# Nanobody binding to Mesorhizobium RelE

The target was the translation repressor RelE from Mesorhizobium, possibly a single domain of the full protein. The binding site covered a strand near its N-terminus and the helices beside it.

Target sequence: MTWRVEFTPRAEKDIERLSTKDQRRILEFLNQRVSAHPNPRALAKRLTGTKEEAWRFRVGDHRIITQFQDSRLVVLVVEVGNRREVYR

Starting nanobody (VHH): QVQLVETGGGLVQPGGSLRLSCTASGFLFILYYMYWVRQAPGKGLEWLSEINPDGSSTSYADSVKGRFTISRDNAKNTLYLQMNSLQPDDTAVYFCAKQNVGVPPRDVEDHYWGQGTQVTVSS

A model of the two together, with the target as the first chain:
């Protein structure tokens, strides 16, 4: 079962600010490991205290905040940040 | 603003080959599924092919499978369609298209597309 990875406008802006190396690393993780995984939630941590169900992946020093749309088999990336910058 | 510019169309004999290119700007190309679609004279849009963001997964309509190959060069922000064994019924305007997030893949008319390039297959 293959999940499609999609990005919000916010997530696109977040990724655009990263180095080419970090963009490649994040996209390889999402498109090769997450997309092909039978249960991609197993690679993530569920966030608590959010109004909508949200899940966090980690790639290097970056956090990738996602939402799962199970009926469409989509992993929607809503935010990408460095752990030192996202919480400022 | 999203810009997609298709090139490489032309007149070709049956059995011939063409390679189409699509240069993208105005968005972060590496994030998006890209598509090729075509519109034959007097007909609607026909989805032909899809490629995922890193180029690792492709799919094709049955009408072109085995003859057409989609690829992308993310360093050049360019999408390609290699077309082999062309036949007269491949005559159409060919468009590349960018995924519009939140629009189902089946809604090809609602994605972003370029101006198109004419391919004519005739003796």
């Amino acid at each position: 079962m293959t999940w499609r990875v999609e990005f919000t406008p916010r997530a696109e802006k977040d990724i655009e600010r990263l180095s080419t190396k970090d963009q490649r690393r994040i996209l390889e993780f999402l498109n090769q490991r997450v997309s092909a995984h039978p249960n991609p939630r197993a690679l993530a941590k569920r966030l608590t205290g959010t109004k909508e169900e949200a899940w966090r992946f980690r790639v290097g020093d970056h956090r990738i905040i996602t939402q799962f749309q199970d009926s469409r088999l989509v992993v929607l990336v809503v935010e990408v940040g460095n752990r030192r910058e996202v919480y400022r | 603003q999203v810009q997609l510019v298709e090139t490489g169309g032309g007149l070709v004999q049956p059995g011939g080959s063409l390679r189409l290119s699509c240069t993208a700007s105005g968005f972060l190309f590496i994030l998006y599924y890209m598509y090729w679609v075509r519109q034959a004279p007097g007909k609607g849009l026909e989805w032909l092919s899809e490629i995922n963001p890193d180029g690792s997964s492709t799919s094709y309509a049955d009408s072109v499978k085995g003859r057409f190959t989609i690829s992308r060069d993310n360093a050049k922000n360019t999408l390609y369609l290699q077309m082999n064994s062309l036949q007269p019924d491949d005559t159409a305007v060919y468009f590349c298209a960018k995924q519009n997030v939140g629009v189902p893949p089946r809604d090809v008319e609602d994605h972003y597309w370029g101006q198109g390039t004419q391919v004519t297959v005739s003796s």

Residues are numbered sequentially along each chain, not by an antibody scheme. On the target, the strand carried Arg4, Val5, Glu6 and Phe7, and the helices contributed Glu12, Ile15, Glu16, Leu27 and Asn31. All structures and outcomes here came from computation, and no affinity was measured. Each round made one or more substitutions in the best design so far.

## CDR2 and CDR1 between the strand and the helices

Round 1 tried P53L, and the variant was predicted to bind far better than the starting design. In CDR2, Pro53 had only grazed target Asn31, whereas Leu53 rested against target Phe7. The longer hydrophobic side chain probably helped by reaching the aromatic ring. P53L was carried forward.

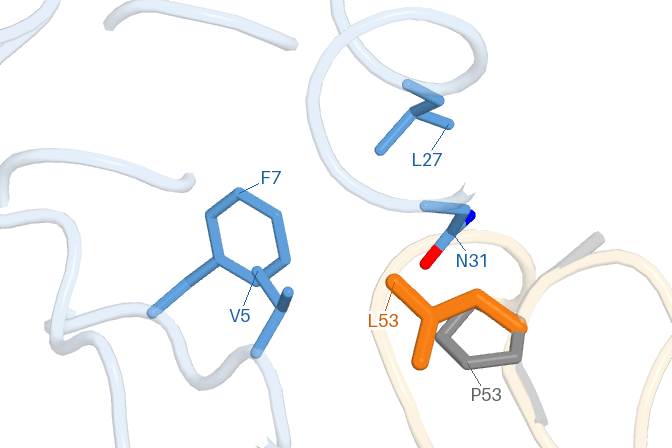
P53L is shown with the old side chain in gray, the new one in orange, and target Val5, Phe7, Leu27 and Asn31 in blue. These views use one predicted model apiece and draw its polar contacts as dashes; only those that persist from model to model count as bonds in the text.

In round 2, predicted binding by the L31V/V103T variant surpassed that of the best design so far. In CDR1, Leu31 had touched target Phe7, Glu12, Ile15 and Leu27. The smaller Val31 kept Phe7 and Glu12, and binder Tyr33 gained a hydrogen bond to the backbone of target Val5. CDR3 position 103 only brushed target Arg72 before and after. Valine may have let CDR1 sit better against the strand, but neither substitution was tested alone. Both were kept.

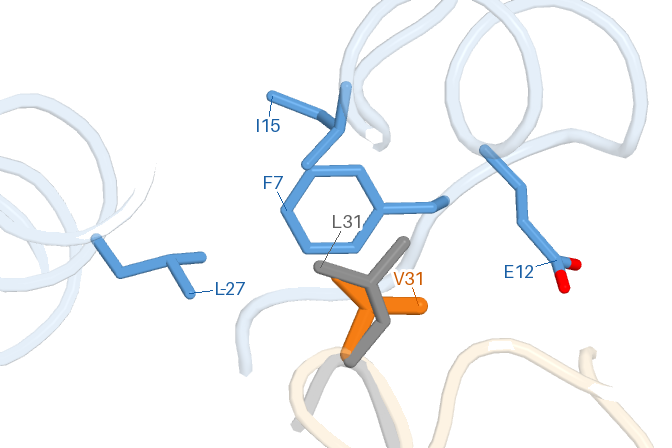
L31V is shown among target Phe7, Glu12, Ile15 and Leu27.

The outcome of L28R in round 3 was a large loss of predicted binding. Leu28 in CDR1 had lain against target Glu12, Ile15 and Glu16, with its backbone hydrogen-bonded to Glu12. Arg28 formed a salt bridge with Glu16 but left the other residues, and some CDR2 and CDR3 contacts disappeared too. The charge pair apparently could not replace leucine's fit on the helix, and Leu28 stayed.

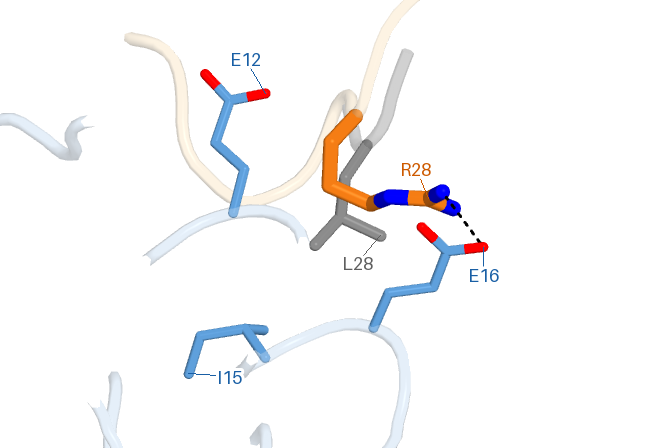
L28R is shown beside target Glu12, Ile15 and Glu16.

## CDR3 away from the contact surface

As a result of D110G in round 4, predicted affinity rose. Neither aspartate nor glycine at this CDR3 position made steady contact with the target, and the backbone hydrogen bond from binder Gly102 to target Glu6 was lost. The contacts did not explain the gain. D110G was carried forward.

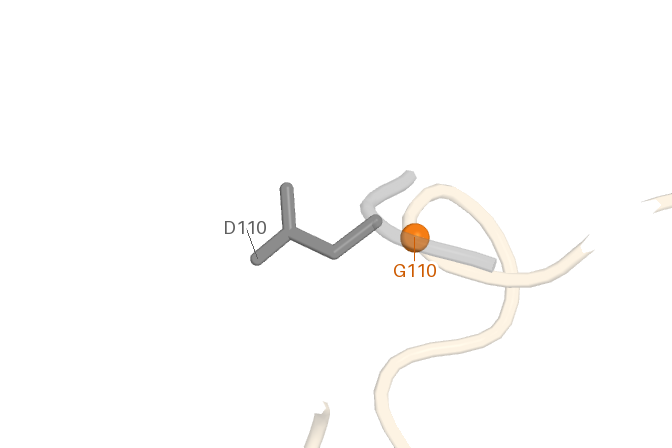
D110G is shown with no target residue close enough to draw.

## Around target Phe7 and Glu12

Round 5 restored two starting residues with V31L/L53P, and the variant was predicted to bind far worse. Binder Leu31 added contact with target Leu27, while Pro53 kept target Asn31 but lost Phe7. The bond from binder Tyr33 to the target Val5 backbone also went, as did contact between binder Asp54 and target Asn31. This round could not apportion the loss between the substitutions, and neither was kept.

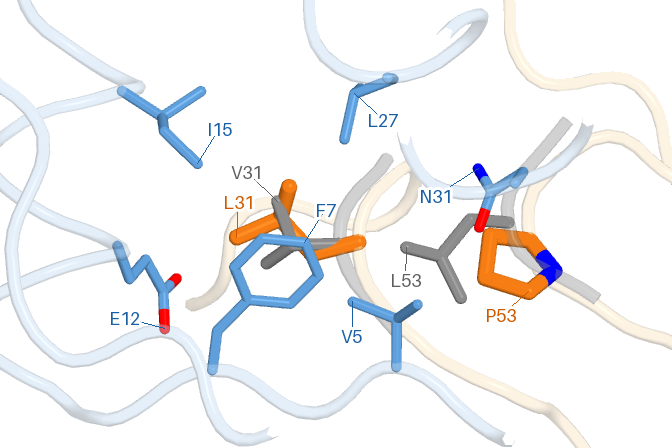
V31L/L53P is shown with target Val5, Phe7, Glu12, Ile15, Leu27 and Asn31.

In round 6, modelled binding by the V31Y variant fell far behind that of the best design so far. Binder Val31 had nestled against target Phe7, Glu12 and Ile15. With tyrosine, the nanobody could not be placed reliably, so there were no new contacts to interpret. The ring was plausibly too large for the space. Val31 was retained.

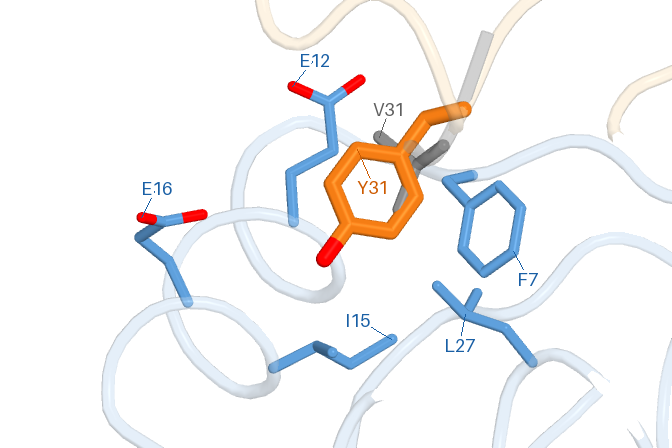
V31Y is shown with target Phe7, Glu12, Ile15, Glu16 and Leu27.

The outcome of F27R in round 7 was a steep drop in computed binding. Phe27 in CDR1 had made only marginal contact with target Glu12. Arg27 formed a salt bridge to that glutamate, but neighbouring binder Leu28 lost both its backbone hydrogen bond and its packing there. Arginine seems to have displaced a more useful arrangement, and it was discarded.

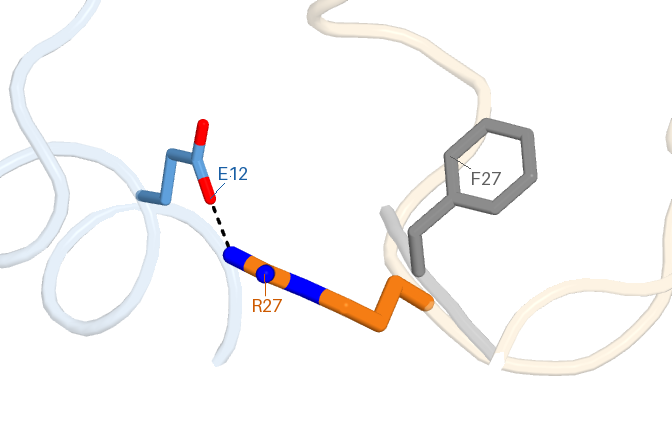
F27R is shown next to target Glu12.

## CDR2 and CDR3 along the target strand

With E50Q in round 8, much predicted affinity was lost. Glu50 in CDR2 had formed a salt bridge with target Arg4, which the neutral Gln50 hardly touched. Among other changes, hydrogen bonds from binder Tyr33 to target Val5 and from binder Asp54 to target Gln32 disappeared. Since glutamine is close to glutamate in size, the negative charge was probably what mattered. Glu50 stayed.

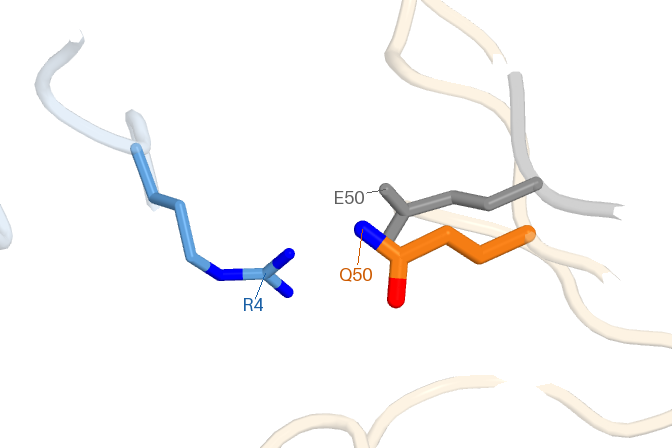
E50Q is shown next to target Arg4.

Round 9 tried L53H/P105Q, and the variant was predicted to bind about as well as the best design so far. Binder His53 kept leucine's contacts with target Phe7 and Asn31, reached Val5 and Leu27, and hydrogen-bonded to Asn31 and the Val5 backbone. In CDR3, Gln105 lay against target Arg4 as proline had, and added a hydrogen bond to it. The new bonds may only have repaid the cost of taking polar groups out of water. The pair was not adopted.

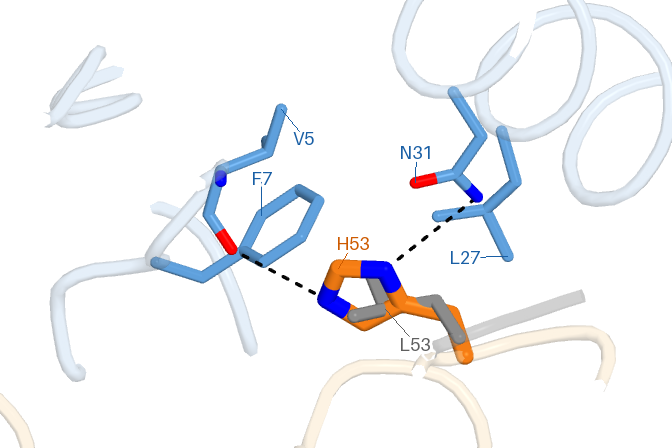
L53H is shown among target Val5, Phe7, Leu27 and Asn31.

In round 10, predicted binding by the L53P/V101P variant resembled that of the best design so far. Binder Pro53 lost target Phe7, and Tyr33 lost its bond to the target strand. In CDR3, Pro101 only skimmed target Glu6, against which valine had rested. Meanwhile, binder Ser56 met target Gln32, and binder Gly102 regained its backbone bond to Glu6. These gains may have offset the losses, though the contacts did not settle this. Neither substitution was kept.

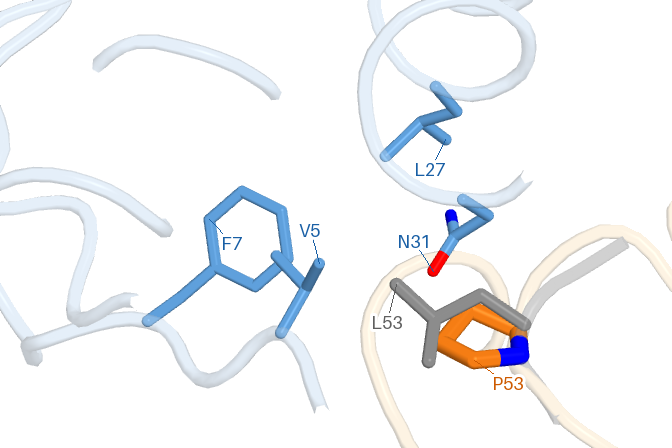
L53P is shown with target Val5, Phe7, Leu27 and Asn31.

The outcome of Q99N in round 11 was a gain in predicted binding. Gln99 in CDR3 had hydrogen-bonded to target Glu6. Asn99 bonded to both Arg4 and Glu6, and the backbone bond from binder Gly102 to Glu6 returned. The same amide on a shorter side chain apparently fitted better between these residues, which project from the same face of the strand. Q99N was carried forward.

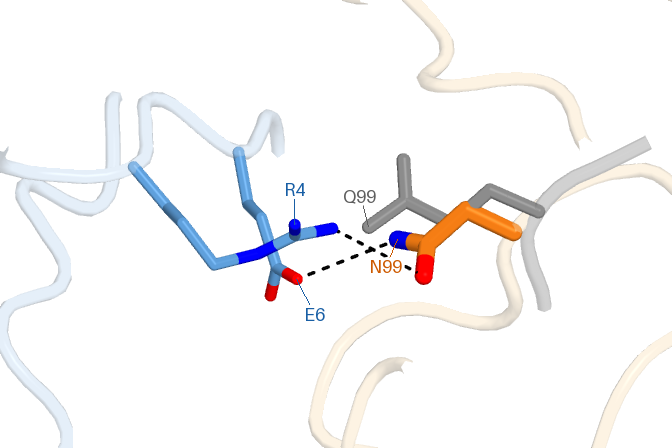
Q99N is shown beside target Arg4 and Glu6.

## The helical face and its border with the strand

As a result of V31W/G102Q in round 12, predicted affinity fell sharply. Binder Val31 had contacted target Phe7, Glu12 and Leu27, and the binder's Gly102 backbone had bonded to target Glu6. The variant gave no trustworthy model of the complex. Crowding by tryptophan would agree with the tyrosine result, but replacing a flexible glycine could also have disturbed CDR3. Both substitutions were dropped.

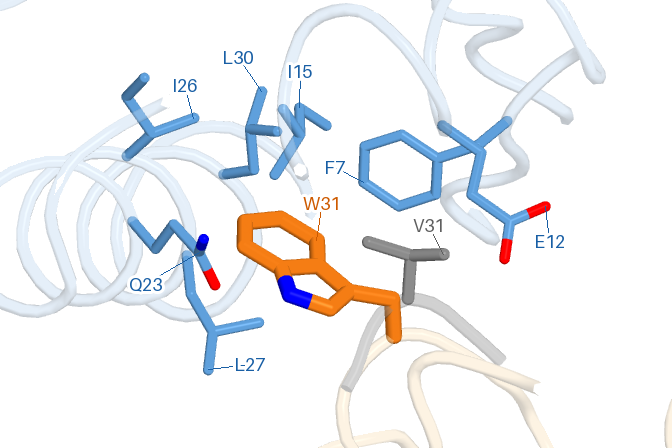
V31W is shown with target residues including Phe7, Glu12, Ile15 and Leu27.

Round 13 tried Y32R, and the variant was predicted to bind worse. Tyr32 in CDR1 had both lain against target Glu12 and hydrogen-bonded to it. Arg32 replaced this with a salt bridge, while binder Asn99 lost its bonds to target Arg4 and Glu6. The ring may therefore have helped to position CDR3 as well. Tyr32 was retained.

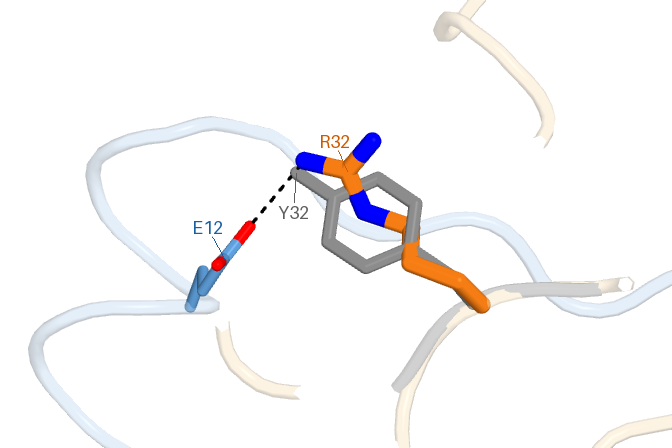
Y32R is shown next to target Glu12.

In round 14, computed binding by the L28G variant trailed that of the best design so far by a wide margin. The binder's Gly28 backbone still bonded to target Glu12 and also reached Glu16. However, leucine's packing against Glu12, Ile15 and Glu16 was gone, along with the bond from binder Asn99 to target Glu6. Together with L28R, this suggested that the position needed a nonpolar side chain on the helix. Leu28 stayed.

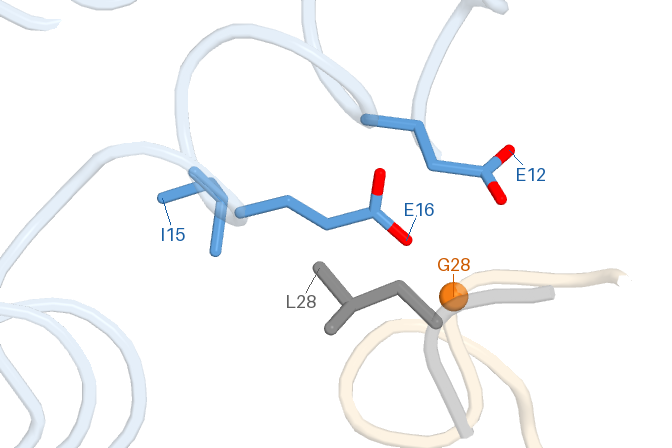
L28G is shown beside target Glu12, Ile15 and Glu16.

The outcome of I30D in round 15 was a large loss of modelled binding. Ile30 in CDR1 had leaned on target Gln23 and Leu27. Asp30 instead formed a salt bridge with target Arg24, and the nanobody docked differently. A carboxylate was probably a poor partner for the nonpolar surface of Leu27, although the changed placement made a local explanation uncertain. Ile30 was kept.

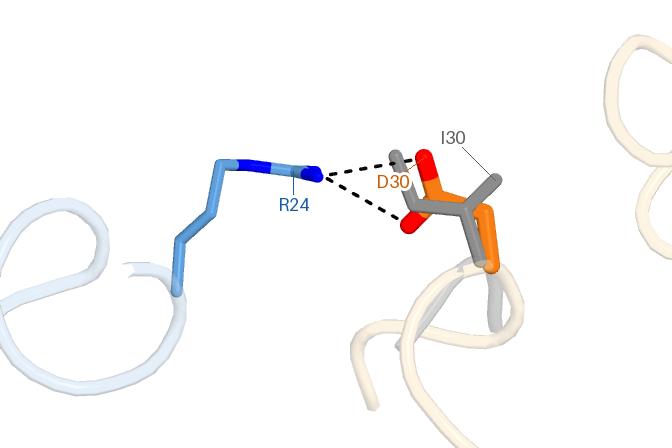
I30D is shown near target Arg24, with the old binder laid onto the new pose.

With L53P alone in round 16, predicted affinity decreased. Binder position 53 exchanged contact with target Phe7 for contact with Asn31, and binder Tyr33 again lost its bond to the target Val5 backbone. This supported a role for leucine against Phe7. It also suggested that V101P had compensated in round 10, although that variant lacked Q99N. Leu53 was retained.

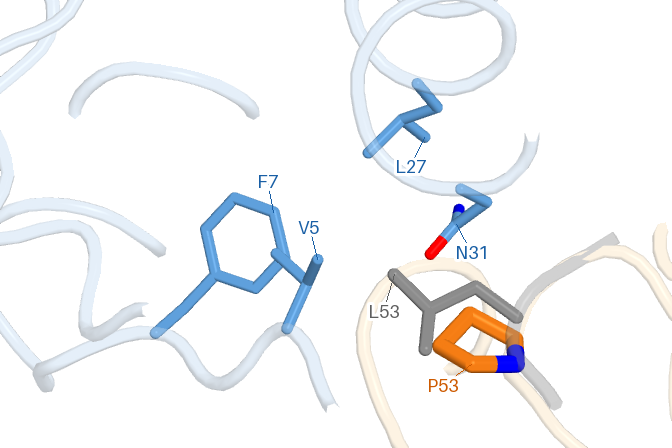
L53P is shown among target Val5, Phe7, Leu27 and Asn31.

## The whole interface

The best design overall carried L31V/P53L/Q99N/V103T/D110G. It was predicted to bind far better than the starting nanobody, and its interface was modelled with confidence.

Final sequence: QVQLVETGGGLVQPGGSLRLSCTASGFLFIVYYMYWVRQAPGKGLEWLSEINLDGSSTSYADSVKGRFTISRDNAKNTLYLQMNSLQPDDTAVYFCAKNNVGTPPRDVEGHYWGQGTQVTVSS

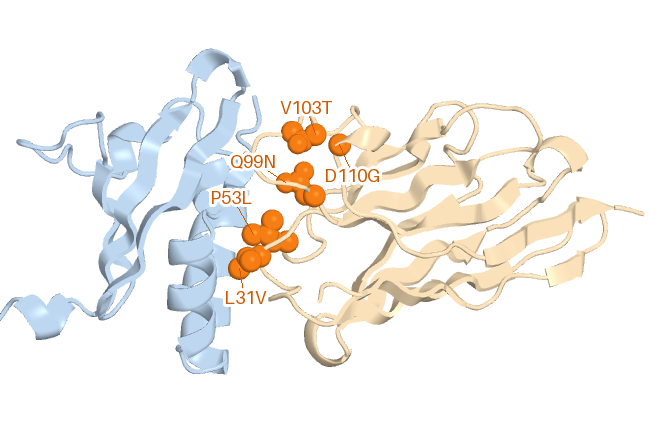
The final complex is shown with the target in pale blue, the binder in pale orange, and side chains that differ from the start as orange spheres.

Along the target strand, the predictions favored closely fitted polar partners. Target Arg4 was best served by a negative charge at binder position 50, with binder Tyr33, Tyr35 and Pro105 also around it. A short amide at binder position 99 linked target Arg4 and Glu6. Binder Tyr33 bonded to the target Val5 backbone, and the backbone of binder Gly102 bonded to target Glu6. Away from the interface, glycine was preferred to aspartate at binder position 110, for no evident reason.

Across target Phe7 and the helices, the predictions favored aliphatic binder side chains of moderate size: leucine at 28, isoleucine at 30, valine at 31 and leucine at 53, with Tyr32 against target Glu12. They disfavored large aromatics at 31, glycine at 28, aspartate at 30, proline alone at 53 and removal of the charge at 50. They also disfavored arginine at 27, 28 or 32, where each new salt bridge to a helix glutamate came at the expense of existing packing and hydrogen bonds.